# Substitutions in a minibinder against ribosomal protein uL11

The target was large ribosomal subunit protein uL11 from Thermoprotei: MPTKTIKIMVEGGSAKPGPPLGPTLSQLGLNVQEVVKKINDVTAQFKGMSVPVTIEIDSSTKKYDIKVGVPTTTSLLLKAINAQEPSGDPAHKKIGNLDLEQIADIAIKKKPQLSAKTLTAAIKSLLGTARSIGITVEGKDPKDVIKEIDQGKYNDLLTNYEQKWNEAEG

The starting design was a 63-residue minibinder: SVEKRLEEYEELVEESKGEERKDYFYTIVMFIQKAYEKGKITEKEFLALMDKYQNKYEKAFNQ

A model of the two together, with the target as the first chain:
């Protein structure tokens, strides 16, 4: 069966009928406004965040299925600093700062989607993503925060979050 | 530039695995969408880039 797949990022509840949705849906003979409304209905719980949305369309029957993913790590980090997009020059243009507690909270939320086996490994993964989009952590380069974690600087903080990590689904 | 940033994100996708790879793919998608919204690329370029990256990383999502 011929299937067309559209993968996009949608701000929850605020999908728009423009490209890439509008042109692709119209070409396949689907009602653009109807599909957009359905996307907005199923993403309403993610207001203020960008989430992945996959639309799978059977071009022969014009039936479609909408799958909503969870917010990406980049989306959660950007939301935490109230930014709309990653830095255009992450190495030289920093766009915000987070404390390590905020990183730990996000790691716990993302546990089902992370390959990390421990809270510390999950935090290091998020620090890598933060660095790639221009976010400082504890007021410094996330690479330096990773070194400080290895030196034991944040052990008390990590202990405080370990129970939440162990109890989190994932 | 748009091209330079896309190349940098491509490296992150290529160096990552599993769900983190999917995360970086969606970072590319977000970046392209924002570039279009800011007028940095045309609608034709936008649709071509979306198709390109969806096809390039299809294996991460199939089966």
């Amino acid at each position: 069966m011929p299937t067309k797949t559209i993968k996009i990022m949608v701000e929850g509840g605020s999908a728009k009928p423009g490209p890439p949705l509008g042109p692709t849906l119209s070409q396949l003979g689907l009602n653009v406004q109807e599909v957009v409304k359905k996307i907005n209905d199923v993403t309403a719980q993610f207001k203020g965040m960008s989430v992945p949305v996959t639309i799978e369309i059977d071009s022969s029957t014009k039936k479609y299925d909408i799958k909503v993913g969870v917010p990406t790590t980049t989306s959660l980090l950007l939301k935490a600093i109230n930014a709309q997009e990653p830095s255009g020059d992450p190495a030289h243009k920093k766009i915000g700062n987070l404390d390590l507690e905020q990183i730990a909270d996000i790691a716990i939320k993302k546990k089902p989607q992370l390959s990390a086996k421990t809270l510390t490994a999950a935090i290091k993964s998020l620090l890598g993503t933060a660095r790639s989009i221009g976010i400082t952590v504890e007021g410094k380069d996330p690479k330096d925060v990773i070194k400080e974690i290895d030196q034991g600087k944040y052990n008390d903080l990590l202990t405080n979050y370990e129970q939440k990590w162990n109890e989190a689904e994932g | 530039s748009v091209e330079k940033r896309l190349e940098e994100y491509e490296e992150l996708v290529e160096e990552s695995k599993g769900e983190e790879r999917k995360d970086y793919f969606y970072t590319i998608v977000m970046f392209i969408q924002k570039a279009y919204e800011k007028g940095k690329i045309t609608e034709k370029e936008f649709l071509a880039l979306m198709d390109k990256y969806q096809n390039k990383y299809e294996k991460a999502f199939n089966q």

The site took in the target's strand residues Lys7, Ile8, Met9 and Pro52, a patch formed by Pro19, Pro20 and Pro23, a polar stretch from Thr72 to Thr74, and the loop from Glu85 to Pro90. The binder's second helix made most of the contacts, while its first reached the loop and its third met the proline patch and target Lys7. All structures and effects on binding described here came from computation rather than measurement.

## 1. K34F

Binder Lys34, in the second helix, lay against target Glu85. With phenylalanine there, the design ranked about level with the start, which remained the running best. The ring touched target Gln84 as well as Glu85, while binder Asp23 lost its salt bridge to target Lys110. This polar edge apparently had little preference between the two side chains.

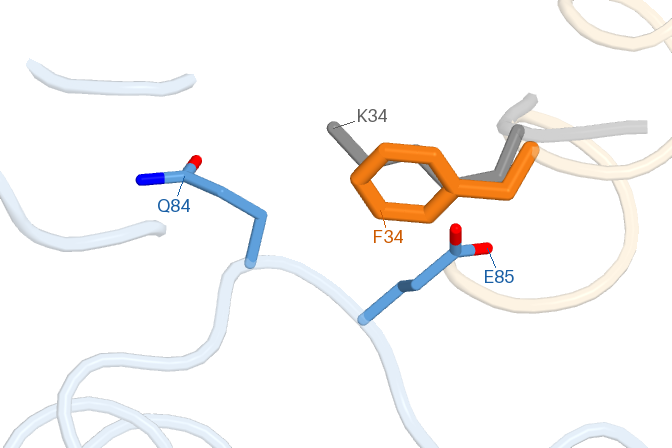
K34F beside target Gln84 and Glu85, with the old side chain gray, the new one orange and target residues blue. In every panel, a dashed line is a polar contact in that particular model; the text follows the consensus of the predictions, so the two can differ.

## 2. R5T

In the first helix, binder Arg5 rested on target Gly88 and Pro90. Threonine left the ranking essentially unchanged and was not kept. It formed a hydrogen bond to the Gly88 backbone, which may have offset the lost packing.

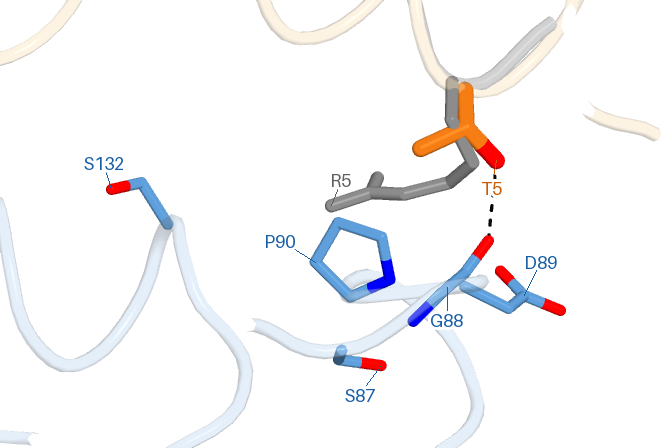
R5T near target Ser87, Gly88, Asp89 and Pro90.

## 3. Y26F

Binder Tyr26, in the second helix, contacted target Met9, Pro52 and Thr72. Removing its hydroxyl made no real difference to the rank, so tyrosine stayed. Phenylalanine held on to Met9 and Pro52 and traded Thr72 for target Lys7 and Ile8, suggesting that the hydroxyl was dispensable.

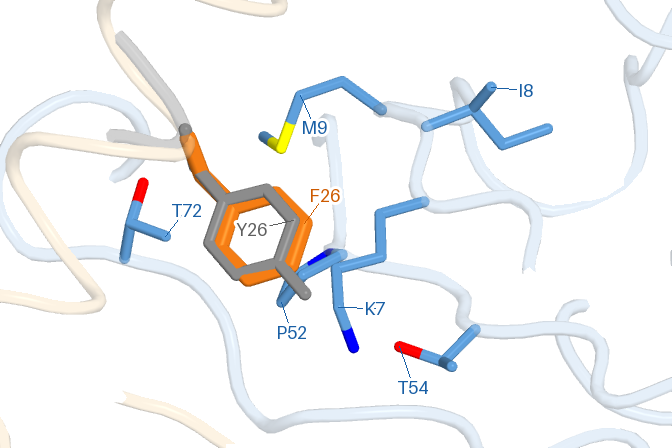
Y26F among target Lys7, Ile8, Met9, Pro52 and Thr72.

## 4. F46W

Binder Phe46, in the third helix, sat against target Pro19 and Pro20. The tryptophan design ranked lower and was dropped. The larger ring left Pro19 and met target Ile6, Ile8 and Thr24, while binder Val29 lost target Met9. Its bulk may have disturbed the neighboring fit.

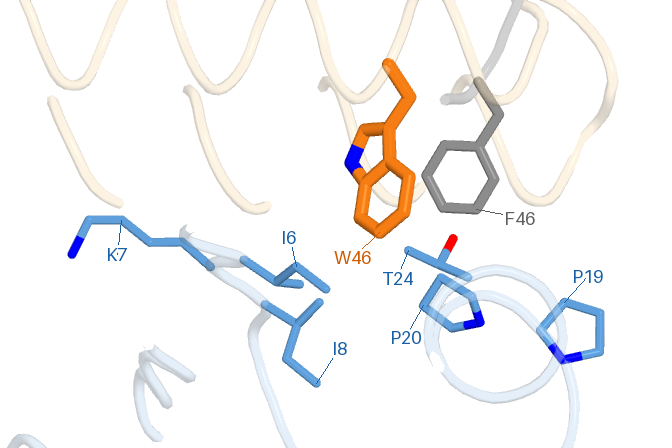
F46W with target Ile6, Ile8, Pro19, Pro20 and Thr24.

## 5. F25E

Glutamate replaced binder Phe25, a second-helix residue lying along target Lys7. This design ranked far lower than the running best. Despite its complementary charge, glutamate made no lasting target contact, and binder Asp23 shifted toward target Thr74. The ring had probably been covering the hydrocarbon part of the lysine, which a carboxylate does poorly.

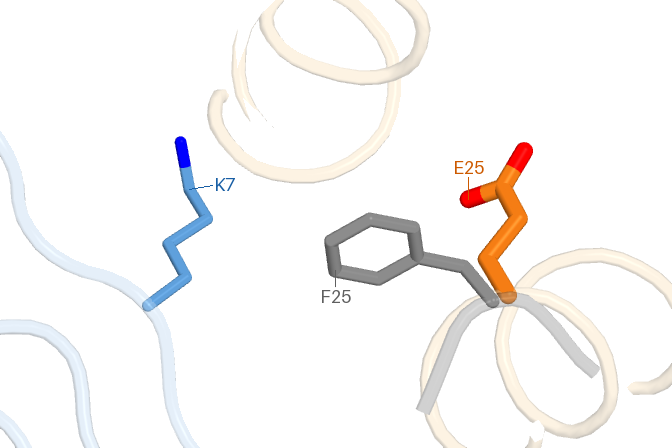
F25E next to target Lys7.

## 6. F25K

Binder Phe25, with its ring on target Lys7, was next changed to lysine. The result also ranked far lower, and phenylalanine was retained. The new lysine found no stable partner on the target. Since both charges fared alike, loss of the nonpolar ring was a likelier cause than repulsion.

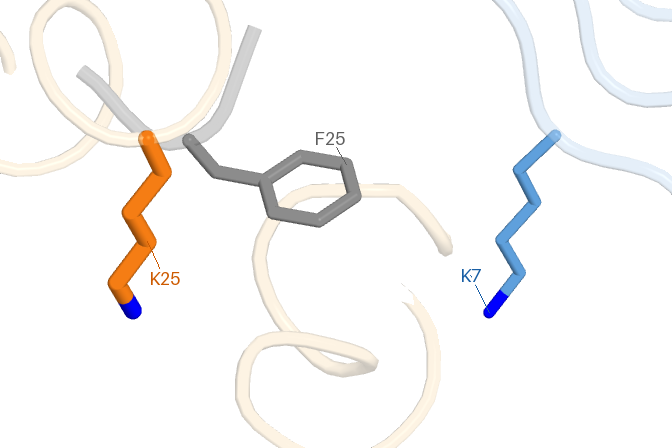
F25K next to target Lys7.

## 7. T27E

Binder Thr27, in the second helix, was hydrogen-bonded to target Thr74. Glutamate ranked lower and was set aside. It kept a bond to Thr74 and added packing there, while binder Tyr24 lost its bond to target Thr129. The contacts gave no clear explanation, though partly burying a charge may have been costly.

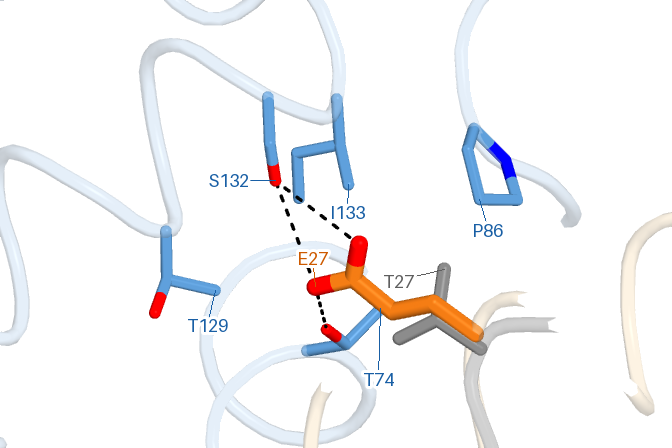
T27E near target Thr74, Pro86, Thr129, Ser132 and Ile133.

## 8. R5Q

Glutamine took the place of binder Arg5, which touched target Gly88 and Pro90. The design ranked higher and became the running best. Gln5 touched only Pro90. Binder Asp23 lost its links to target Lys110 and the Thr73 backbone, and binder Tyr24 lost its hydrogen bond to target Thr129. These losses did not explain the gain, but they implied that those polar links were not essential.

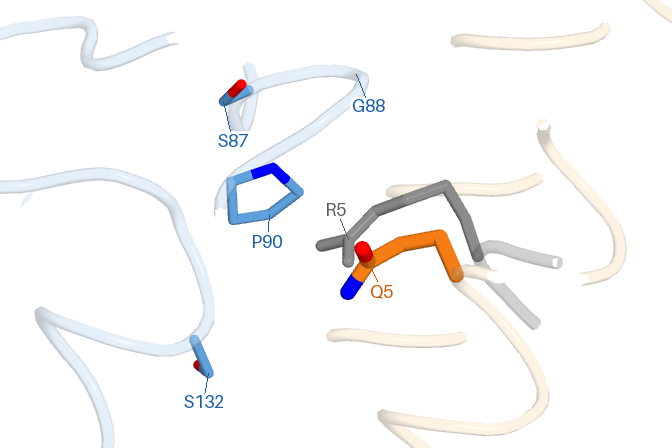
R5Q near target Ser87, Gly88, Pro90 and Ser132.

## 9. Q5Y

The newly adopted binder Gln5, resting on target Pro90, was changed to tyrosine. The design ranked lower, so glutamine stayed. Tyrosine reached both target Gly88 and Pro90, as arginine had. Both ranked below glutamine, so a bulky side chain may sit less comfortably against this loop.

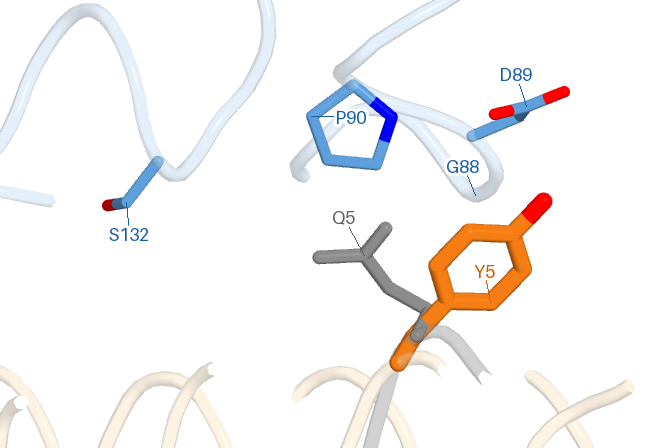
Q5Y near target Gly88, Asp89, Pro90 and Ser132.

## 10. F61I

Near the end of the third helix, binder Phe61 contacted target Lys7. Isoleucine ranked on a par with it and was not carried forward. The Lys7 contact persisted, suggesting that a branched nonpolar side chain could serve as well as a ring here.

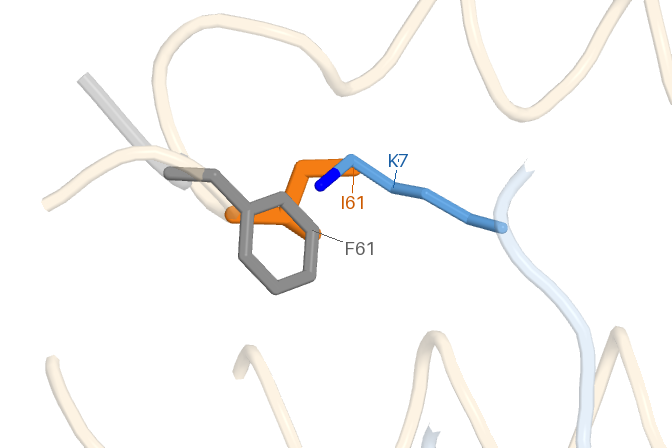
F61I beside target Lys7.

## 11. Y26L

Leucine was substituted for binder Tyr26, which lay across target Met9, Pro52 and Thr72. This design ranked far lower and was discarded. Leucine touched the same residues, but binder Glu20 and Gln54 lost hydrogen bonds to target Ser125 and the Thr5 backbone, respectively. Given that phenylalanine was tolerated, a broad, flat ring probably filled this surface in a way leucine could not.

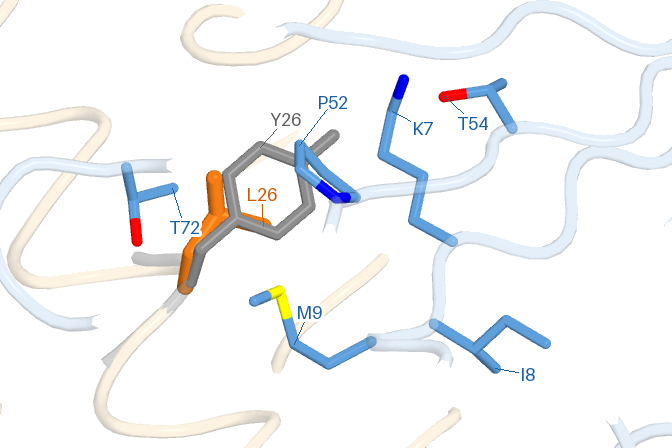
Y26L among target Lys7, Ile8, Met9, Pro52 and Thr72.

## 12. E37M

Binder Glu37, in the second helix, had no persistent contact with the target. With methionine the design ranked higher, and E37M joined R5Q in the running best. Met37 settled against target Pro20, as did binder Gln33 and Tyr36, while the third helix gave up some contacts with target Pro19 and Pro20. A flexible, nonpolar side chain likely suited the proline ring better than a charged one.

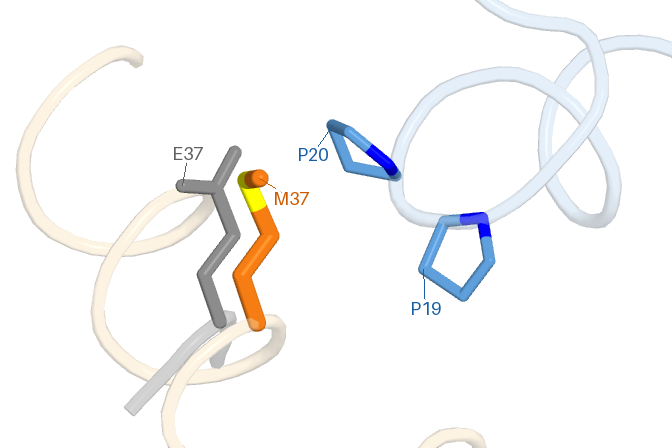
E37M beside target Pro19 and Pro20.

## 13. Q54N

Binder Gln54, in the third helix, touched target Ile6 and Lys7 and bonded to the Lys7 backbone. Shortening it to asparagine produced a similar rank, and the running best stood. The same contacts formed, so either amide appeared able to reach the strand.

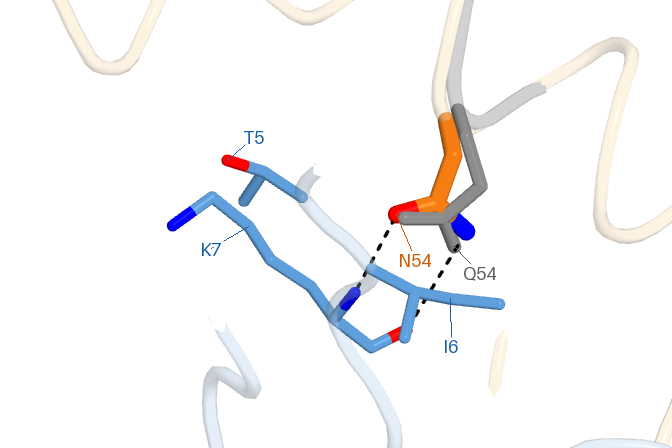
Q54N along target Thr5, Ile6 and Lys7.

## 14. Y9T

In the running best, binder Tyr9 of the first helix leaned on target Ser132. Threonine ranked far lower and was not adopted. It made no steady contact with the target, and binder Met30 lost target Met9, although binder Gln5 and Phe31 gained loop contacts. The large ring may have both reached the target and braced the binder's helices.

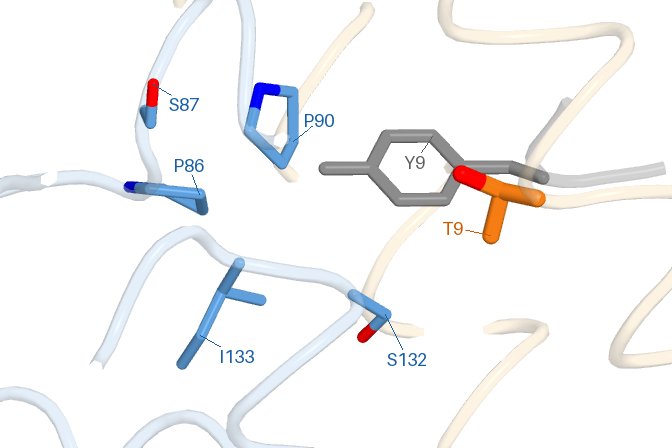
Y9T near target Pro86, Pro90, Ser132 and Ile133.

## 15. M30L

Binder Met30, in the second helix, spanned target Met9, Leu78 and Pro86. The leucine design ranked about the same, leaving methionine in place. Leucine lost Leu78 but kept Met9 and Pro86, which seemed sufficient in this nonpolar region.

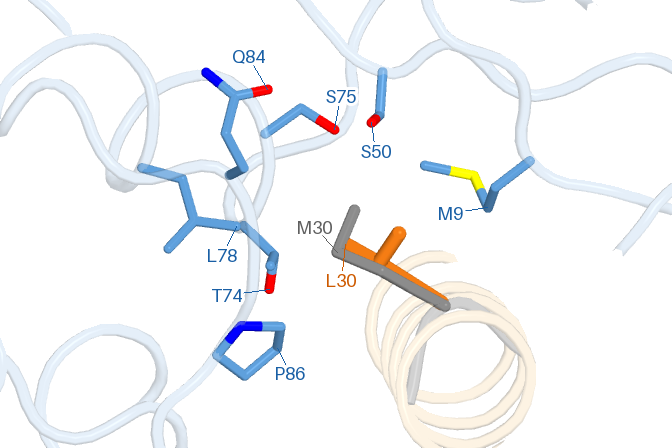
M30L among target Met9, Leu78 and Pro86.

## 16. F46W

Tryptophan again replaced binder Phe46, which now touched only target Pro20 in a design carrying Gln5 and Met37. This time the design ranked far lower, and phenylalanine remained. Tryptophan added target Ile8, but binder Tyr26 lost target Lys7 and binder Tyr36 lost target Pro23. As before, binder Val29 parted from target Met9, consistent with an oversized ring displacing its neighbors.

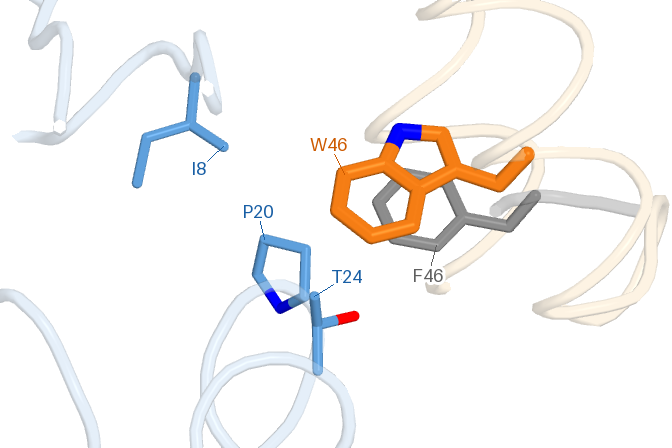
F46W with target Ile8, Pro20 and Thr24.

## 17. M37W

Binder Met37, lying on target Pro20, was changed to tryptophan. The design ranked far lower than the running best and was not kept. The ring only grazed target Glu85, and binder positions 33, 36 and 37 all lost Pro20. Tryptophan was probably too large and rigid to take methionine's place.

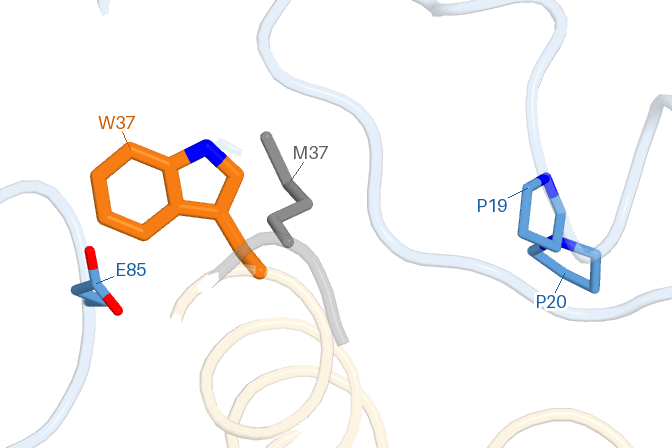
M37W near target Pro19, Pro20 and Glu85.

## The final design and the target's preferences

The best design overall carried R5Q and E37M: SVEKQLEEYEELVEESKGEERKDYFYTIVMFIQKAYMKGKITEKEFLALMDKYQNKYEKAFNQ

It ranked far higher than the start, and its interface was predicted with confidence.

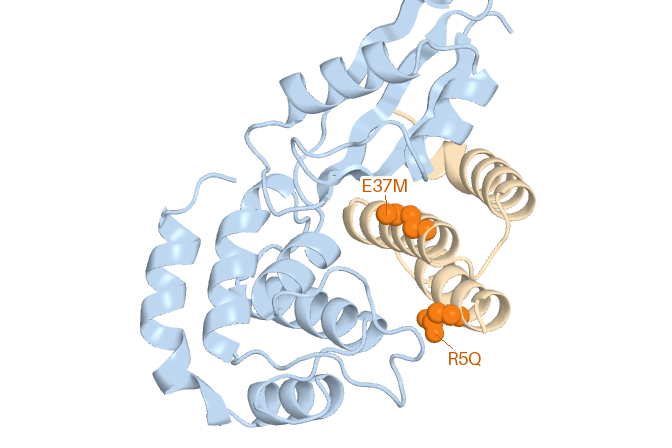
The final complex, with the target pale blue, the binder pale orange and the R5Q and E37M side chains as orange spheres.

The predictions favored aromatic rings at binder positions 25 and 26, covering target Lys7, Met9 and Pro52, and tyrosine at position 9 against target Ser132. At target Pro20 they favored nonpolar side chains of limited size: methionine at binder position 37 and phenylalanine at 46. Beside target Pro90, glutamine was the best residue tried at binder position 5, and beside target Thr74, threonine was preferred to glutamate at position 27. Binder positions 30, 34, 54 and 61 each tolerated a substitution that preserved their main contacts.

For predicted binding, the changes to avoid were a charge of either sign at binder position 25, loss of the ring at 9 or 26, and tryptophan at 37 or 46.